# Fitting an antibody to an acidic helix of UPF0237 protein CME06_16130

An aspartate projects from a helix at the center of this site, with a glutamate about one turn away on either side. This acidic stripe belongs to the target, UPF0237 protein CME06_16130 from the FCB group, and the binder is an antibody Fv. All structures and effects described here are predictions from a structural model, plausible but unverified by experiment.

Target sequence: MSHRVIITALGRNAPGIASGVTGALADVGADILDMSQTLLGDFFTMIIVADLSTATIDFGMVQEHLADRGVELGVRIVAQHEDVFRYMHRI

Starting design: VH: EVQLQESGPGLVQPSQSLSITCTVSGFILSLSRIHWVRQSPGKGLEWLGVIDYDGITYYNAAFISRLSISKDNSKSQVFFKMNSLQTNDTAIYFCVRIILSNGENNYWGQGTLVTVSA VL: DVLMTQTPLSLPVSLGDQASISCRSSQTLQNIFIDVQLEWYLQKPGQSPKLLIYKASTRFSGVPDRFSGSGSGTDFTLKISRVEAADLGVYYCFQSSYLPSTFGGGTKLEIK

Modelled complex:
């Protein structure tokens, strides 16, 4: 069973967004495996690969916390299991 | 069963300080934002401040000089302190859990009446 | 700070009437990335406020469908299609898109 998730963040760029997003993952005990961020004009974009095997709460609660922190930051944060991306490749 | 319960002094004399403890259960305080709201006869509902996940606070500008919010995650308690009370601070004080992404998980305490009287 | 202006301050009705309450923010609550954080509460005497609508238009579980919320940007409306006695009380809009979060001044729904 994979505990790996893909987190995407998109919003208008502002100071502190990257630390806010990574802080939200730390709040739930998630382990960041890789991340990439890009500024596209005034927009902030970020993709994180994280492992939830050490998370203190279940995936649904992780999604709620990330989304809640995202509203505070003005950033849409979505978490999806890696299995969603495997399905998207159309086996 | 999410619960928030305010415990306060009831009666306070003018110029004294108010301390209210909000005891929470049924959720993880360190992953929650706790807001303080009061209701007075003349002003309706007033937002007073919030304490965030990391213990960072934000206060209503009208109260910032005399309001302090803190918490102890290990005790599941949030502390509200307001100095220099006057009679127009008479109100019902609430602690409120607000989840911005999902209003179905918002919960209000029962409130505690604080009367400021000479 | 975002000022929330509610109108009317008092709304006398007969039972069965439609009621409409307006809430206007001093700046847009809209964000293309984030759902608008606009809520409606009803407070009856001696009770804590009860959430009716969140995200401007989503009814809280158990709230009758005669309550509907609408609006975007700076203009938001709560409608009650057929007022019942249980609906009487003070209605508040609340924004939490910005800190400090702010309430509207309230609208008392009362019998003519």
């Amino acid at each position: 069973m994979s505990h790996r998730v893909i987190i995407t963040a998109l919003g208008r760029n502002a100071p502190g967004i990257a630390s806010g997003v990574t802080g939200a993952l730390a709040d739930v005990g998630a382990d960041i495996l890789d991340m990439s961020q890009t500024l596209l004009g005034d927009f902030f974009t970020m993709i994180i690969v994280a492992d939830l095997s050490t998370a203190t709460i279940d995936f649904g609660m992780v999604q709620e916390h990330l989304a809640d922190r995202g509203v505070e930051l003005g950033v849409r944060i979505v978490a999806q299991h890696e299995d969603v991306f495997r399905y998207m490749h159309r086996i | 069963e999410v619960q928030l319960q305010e415990s306060g002094p009831g009666l306070v004399q003018p110029s004294q300080s108010l301390s209210i403890t909000c005891t929470v259960s049924g959720f993880i305080l360190s992953l929650s934002r706790i807001h303080w709201v009061r209701q007075s006869p003349g002003k309706g509902l007033e937002w007073l401040g919030v304490i965030d996940y990391d213990g960072i606070t934000y206060y209503n500008a009208a109260f910032i000089s005399r309001l302090s919010i803190s918490k102890d995650n290990s005790k599941s308690q949030v502390f509200f302190k307001m100095n220099s009370l006057q009679t127009n601070d008479t109100a019902i004080y609430f602690c409120v859990r607000i989840i911005l992404s999902n209003g179905e998980n918002n919960y209000w305490g029962q409130g505690t009446l604080v009367t400021v009287s000479a | 700070d975002v000022l929330m202006t509610q109108t009317p301050l008092s709304l006398p009705v007969s039972l069965g009437d439609q009621a409409s309450i307006s809430c206007r923010s001093s700046q847009t609550l809209q964000n293309i990335f984030i759902d608008v954080q606009l809520e409606w509460y009803l407070q009856k005497p001696g009770q804590s406020p009860k959430l009716l609508i969140y995200k401007a238009s989503t009814r809280f579980s158990g709230v009758p469908d005669r309550f509907s919320g609408s609006g975007s940007g700076t203009d938001f409306t709560l409608k009650i299609s057929r007022v019942e006695a249980a609906d009487l009380g003070v209605y508040y809009c609340f924004q939490s898109s910005y800190l400090p979060s702010t309430f509207g001044g309230g609208t008392k729904l009362e019998i003519k």

Binder residues are labelled HC (heavy chain) or LC (light chain), and unlabelled residues belong to the target. Numbering is sequential along each chain.

At the start, the HC loops cover the stripe of E64, D68 and E72 and reach toward D27 and I57. LC CDR1 rests on V71 and the nearby strands. Each variant is compared with the parent sequence, the best design up to that point, and its substitutions carry forward only if it improves on that parent.

## 1. HC Y53→T

HC Y53→T, in CDR2, is predicted to be neutral. The tyrosine lies against H65 and R69 and hydrogen-bonds to D68, whereas threonine trades those contacts for a hydrogen bond to R69. The exchange appears even, suggesting that the large ring is dispensable. The parent sequence stays as it is.

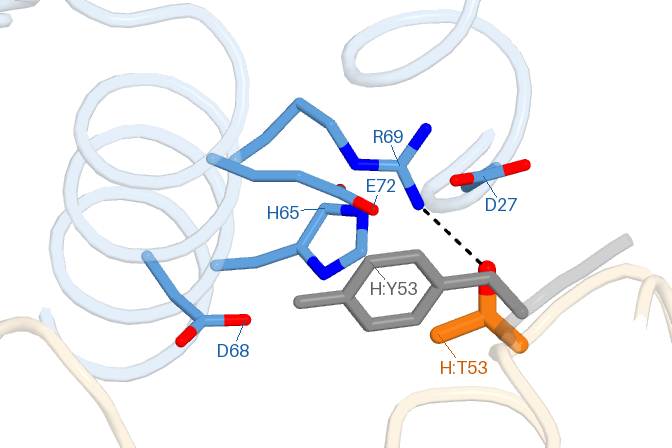
HC Y53→T near D27, H65, D68, R69 and E72, with the old side chain in gray, the new one in orange and target residues in blue. The close-ups each come from a single predicted structure, whose polar contacts are dashed; the text counts only contacts that most of the models share.

## 2. HC L31→Q

The CDR1 substitution HC L31→Q is predicted to be strongly deleterious. Leucine rests against D27 and I57, but with glutamine the model finds no reliable binding arrangement. A polar amide may be a poor replacement for hydrocarbon beside I57, although there are no new contacts to check this against.

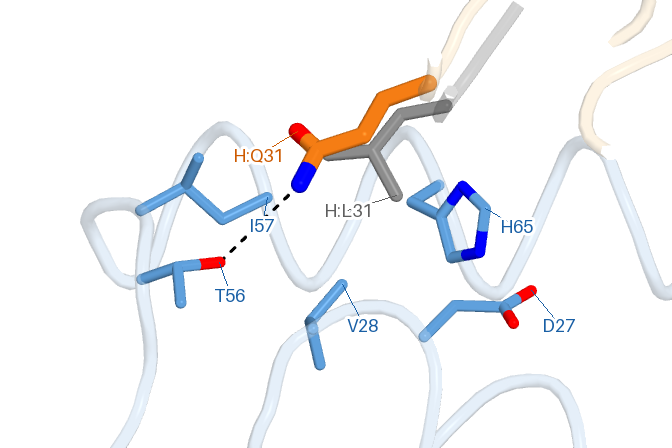
HC L31→Q beside D27, V28, I57 and H65.

## 3. HC I28→T + LC D35→H

HC I28→T + LC D35→H is disfavored by the calculation. HC residue 28 only grazes I57 in either form. Histidine drops the aspartate's marginal contact with R76, and its CDR1 neighbors suffer too: LC F33 loses its backbone hydrogen bond to R76, and LC I34 leaves V75. This hints at a disturbed LC loop, though neither substitution is tested alone.

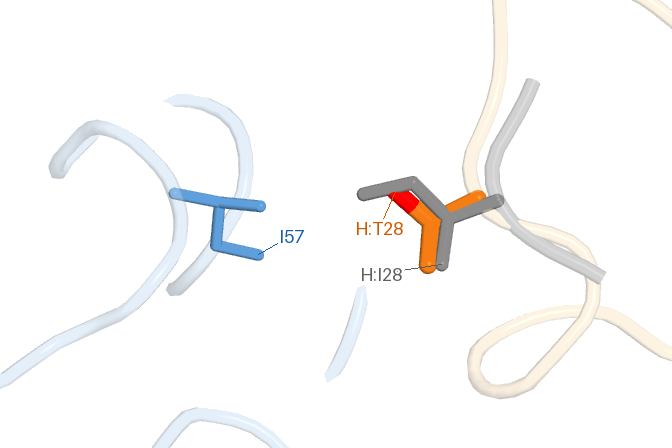
HC I28→T next to I57.

## 4. HC I99→S

HC I99→S, in CDR3, is expected to enhance affinity. Isoleucine presses a nonpolar side chain against E64 and D68, while serine hydrogen-bonds to both. Nearby, HC S101 gains backbone and side-chain hydrogen bonds to D68, although that aspartate loses its salt bridge with HC R33 and its hydrogen bond with HC Y53.

Covering a carboxylate with hydrocarbon displaces water without replacing its hydrogen bonds, so a small hydroxyl donor probably suits this spot better. This variant becomes the parent sequence.

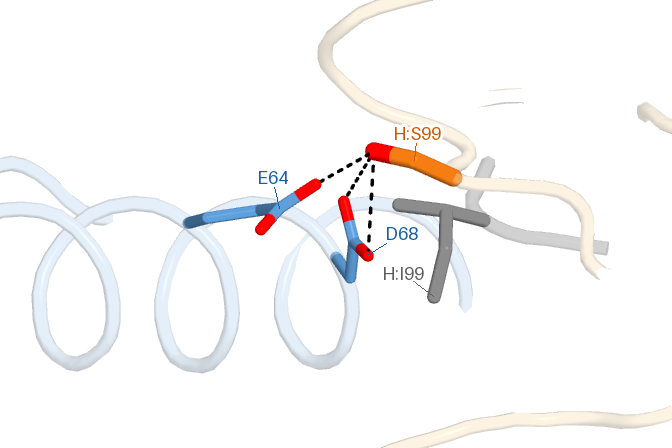
HC I99→S facing E64 and D68.

## 5. HC S101→H + LC F33→H

Together, HC S101→H + LC F33→H are expected to reduce affinity sharply. The HC histidine keeps the backbone hydrogen bond to D68 but lacks serine's side-chain bond. LC F33 spans L10, G11, R12 and F43, and its replacement loses both L10 and the backbone bond to R76. E64 also loses interactions with HC R97, HC S99 and HC N105, so the damage may arise on both chains.

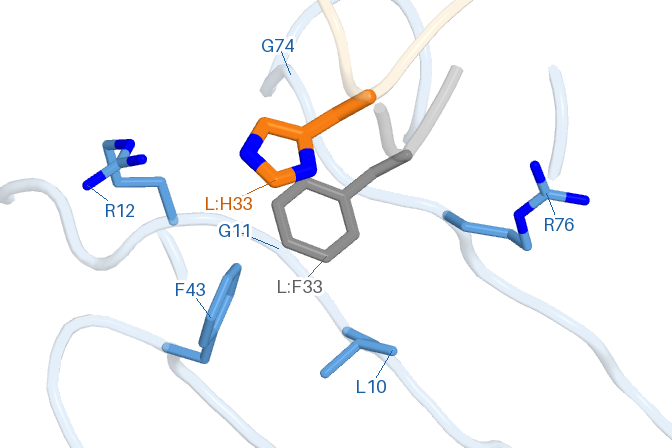
LC F33→H among L10, G11, R12, F43 and R76.

## 6. HC Y53→E + HC N105→Y

The calculation disfavors HC Y53→E + HC N105→Y. Glutamate forms a salt bridge with R69 but brings negative charge close to E72. In CDR3, tyrosine still touches E64 without the hydrogen bond that asparagine supplies. Either the repulsion or the missing bond could outweigh the new ion pair.

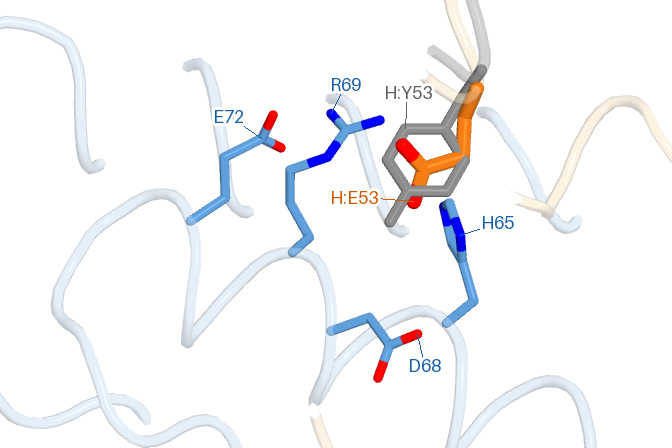
HC Y53→E with H65, D68, R69 and E72.

## 7. HC D54→G + HC L100→V

HC D54→G + HC L100→V is predicted to be deleterious. Glycine removes a negative charge near D27, and valine preserves the backbone bond to D68 and the contact with V71. These local changes do not explain the result. A possible contributor lies elsewhere, in the loss of a salt bridge between LC D35 and R76.

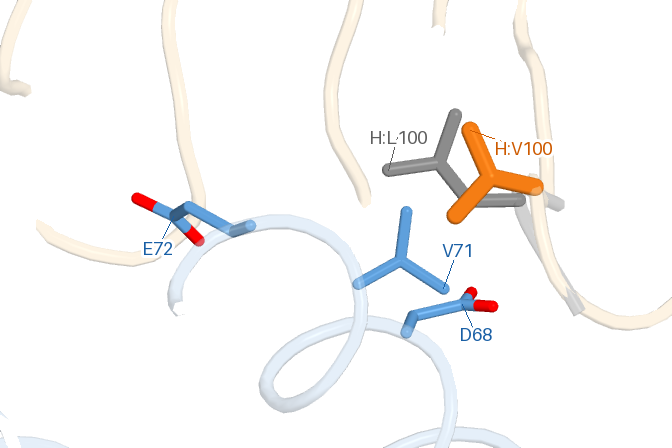
HC L100→V against D68, V71 and E72.

## 8. HC L31→N + LC F33→Q + LC Q37→T

The combination HC L31→N + LC F33→Q + LC Q37→T is strongly disfavored by the calculation. In the parent, HC L31 meets D27 and H65, LC F33 covers the strand patch around F43, and LC Q37 touches V71. The variant cannot be placed on the target with confidence. Swapping hydrophobic side chains for amides is a plausible cause, echoing variant 2.

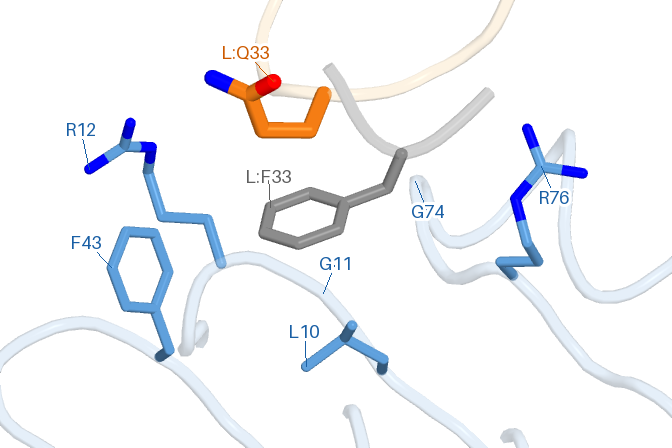
LC F33→Q, overlaid on the parent's pose, near L10, G11, R12, F43 and R76.

## 9. HC L31→G + HC R33→S + HC L100→F

HC L31→G + HC R33→S + HC L100→F is expected to reduce affinity greatly. It removes the leucine that meets D27 and H65, removes an arginine that skims E72, and enlarges the side chain on V71. No dependable complex emerges, so the effects cannot be separated, though the loss of HC L31 is again a suspect.

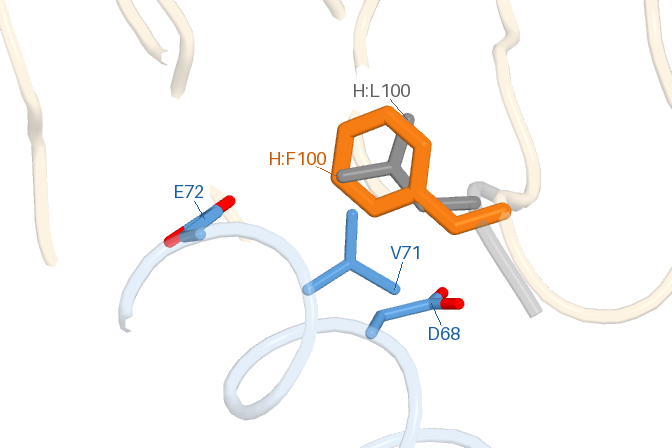
HC L100→F beside D68, V71 and E72.

## 10. HC Y53→H + LC I34→V

The pair HC Y53→H + LC I34→V is predicted to be beneficial. Histidine stays against H65 and R69, gives up contact with E72 and adds a hydrogen bond to D27. The unfavorable approach of HC D54 to D27 also disappears. Valine covers V71, G74 and V75 just as isoleucine does.

The contacts point toward better polar pairing around D27, but the valine may contribute too. Both substitutions enter the parent sequence.

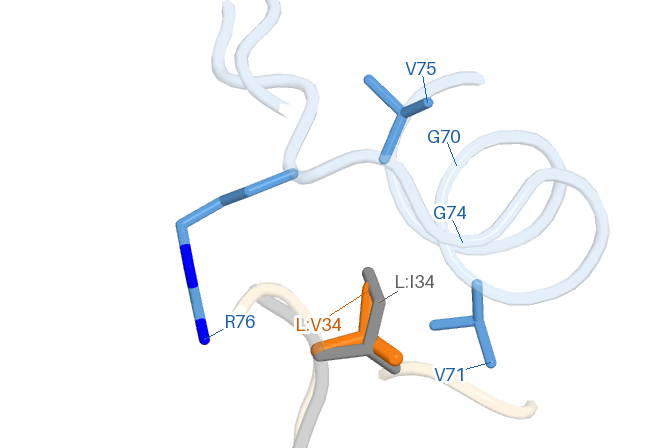
LC I34→V near G70, V71, G74, V75 and R76.

## 11. HC L31→F + HC R97→V

HC L31→F + HC R97→V is expected to reduce affinity. Phenylalanine keeps leucine's partners and adds I57, while valine abolishes the arginine's salt bridge with E64. HC S99 loses its hydrogen bond to E64, HC L100 loses its backbone bond to D68, and HC D52 comes close to the like-charged E72. A new bond from HC N102 to E64 apparently cannot compensate for the looser hold on the stripe.

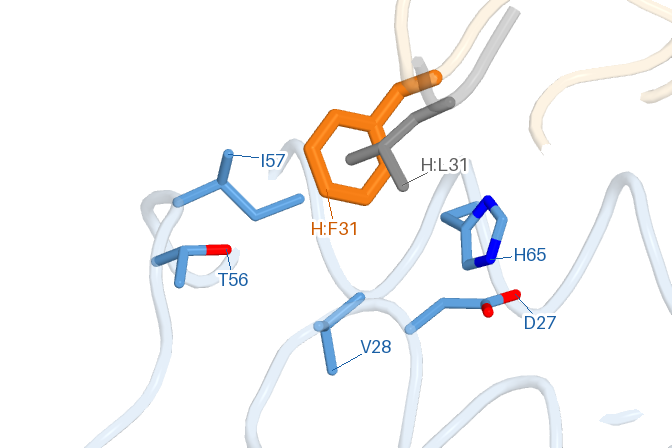
HC L31→F among D27, V28, I57 and H65.

## 12. HC R33→H + HC L100→Y + LC F33→M

The calculation disfavors HC R33→H + HC L100→Y + LC F33→M. Histidine, shorter and usually uncharged, forfeits the salt bridge with E72, while tyrosine reproduces leucine's contacts. Methionine retains part of the strand patch but loses R12 and the backbone bond to R76, and LC V34 slips off V75. Hydrophobicity alone may therefore be insufficient at LC position 33.

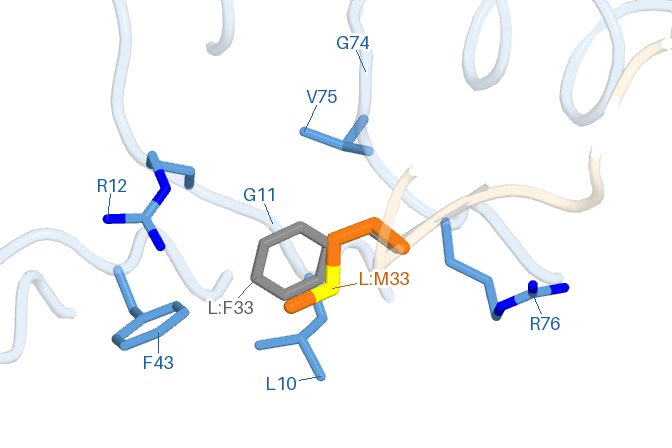
LC F33→M with L10, G11, R12, F43, V75 and R76.

## 13. HC L100→I + LC F33→Y + LC D35→E

HC L100→I + LC F33→Y + LC D35→E is predicted to be highly deleterious. Isoleucine and tyrosine preserve their predecessors' packing, but R76 loses both the backbone bond from LC position 33 and the salt bridge from LC position 35. LC V34 also leaves G74. Even conservative substitutions, in combination, seem able to spoil this loop's fit.

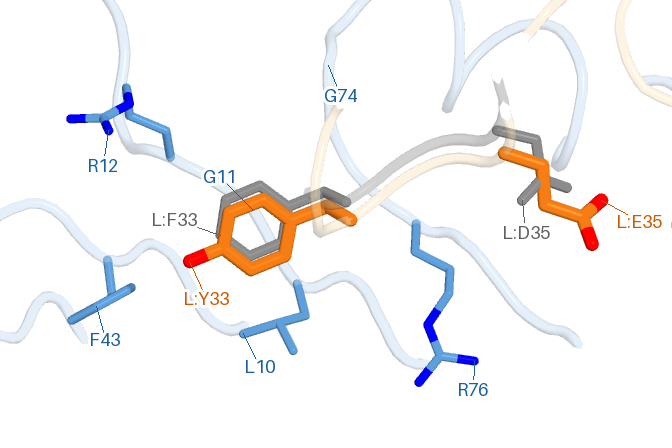
LC F33→Y + LC D35→E near L10, R12, F43, G74 and R76.

## 14. HC I28→P + LC I32→E + LC F60→L

HC I28→P + LC I32→E + LC F60→L is favored by the calculation. LC I32 has no stable partner, whereas glutamate forms a salt bridge with R12. Proline keeps contact with M61 and releases I57, which HC L31 picks up. HC R33 regains its salt bridge with D68, and LC position 60 stays out of steady contact.

The new charge pair is an attractive explanation, but a resettled HC CDR1 could matter as well. All three substitutions pass into the parent sequence.

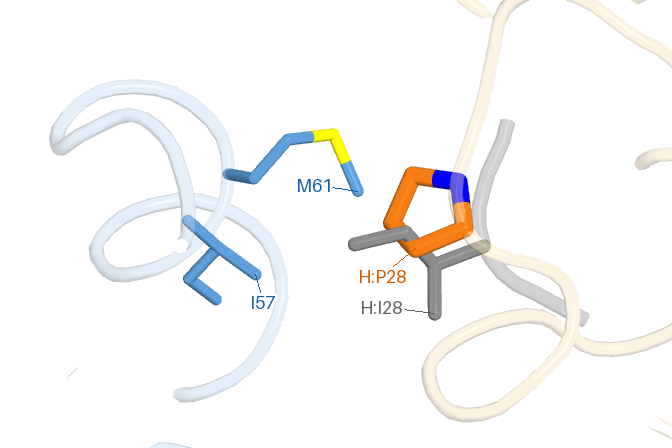
HC I28→P beside I57 and M61.

## 15. HC P28→Y + HC H53→R

HC P28→Y + HC H53→R is expected to reduce affinity. Tyrosine reaches I57, but HC L31 loses it. Arginine forms salt bridges with D27 and E72, yet abandons H65 and sits near the positive R69, while HC R33 loses its bridge to D68. As in variant 6, a full charge at HC position 53 meets repulsion as well as attraction, which may cancel its benefit.

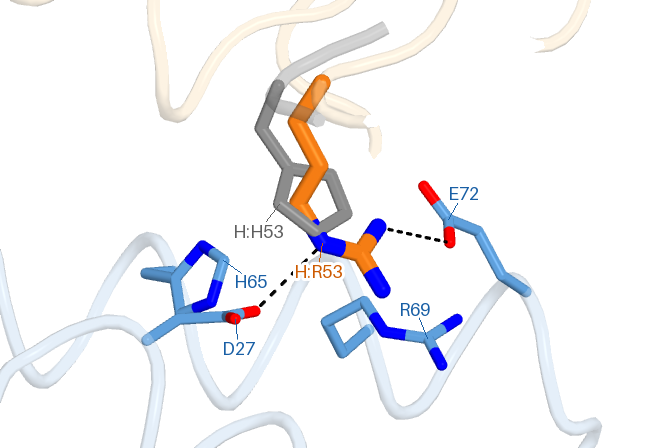
HC H53→R among D27, H65, R69 and E72.

## 16. HC L100→K + LC Q30→E + LC S97→L

The set HC L100→K + LC Q30→E + LC S97→L is predicted to be neutral. Lysine keeps the backbone bond to D68, lies along V71 and E72, and adds a salt bridge with E72. LC E30 finds no steady partner, and LC L97 only brushes V71. The cost of stripping water from the charges may offset the new bridge. The parent sequence is retained.

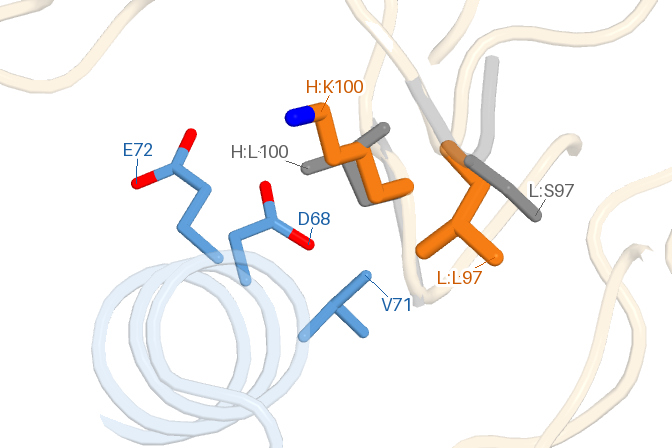
HC L100→K + LC S97→L near D68, V71 and E72.

## The resulting design

Variant 14 is the best overall and is expected to enhance affinity greatly over the start. It carries HC I28→P + HC Y53→H + HC I99→S + LC I32→E + LC I34→V + LC F60→L.

Final design: VH: EVQLQESGPGLVQPSQSLSITCTVSGFPLSLSRIHWVRQSPGKGLEWLGVIDHDGITYYNAAFISRLSISKDNSKSQVFFKMNSLQTNDTAIYFCVRISLSNGENNYWGQGTLVTVSA VL: DVLMTQTPLSLPVSLGDQASISCRSSQTLQNEFVDVQLEWYLQKPGQSPKLLIYKASTRLSGVPDRFSGSGSGTDFTLKISRVEAADLGVYYCFQSSYLPSTFGGGTKLEIK

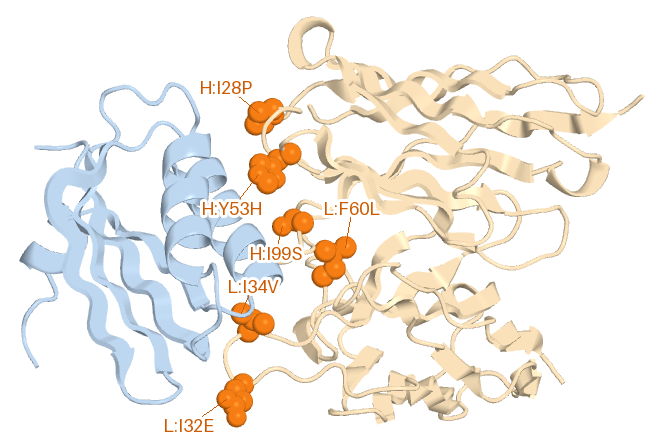
The final complex, with the target in pale blue, the binder in pale orange and side chains that differ from the start as orange spheres.

## What this target wants from a binder

Along the acidic stripe, the predictions favor small hydrogen-bond donors at HC S99, HC S101 and HC N105, flanked by the positive HC R33 and HC R97. Serine at HC position 99 is the only improvement tested alone. HC L100 bonds to D68 through its backbone and covers V71, and a variant with lysine there fares about as well.

Beside the stripe, they favor leucine at HC position 31 and histidine at HC position 53, where the target's charges are mixed. On the strands and adjoining loop, the preferred arrangement is the aromatic LC F33 and the small hydrophobic LC V34, bracketed by LC E32 and LC D35, which pair with R12 and R76.

The predictions argue against polar residues or glycine at HC position 31, a full charge at HC position 53, replacing LC F33, and giving up polar contacts with E64 or R76. Apart from HC L31→Q, these cautions rest on combined substitutions and remain inferences.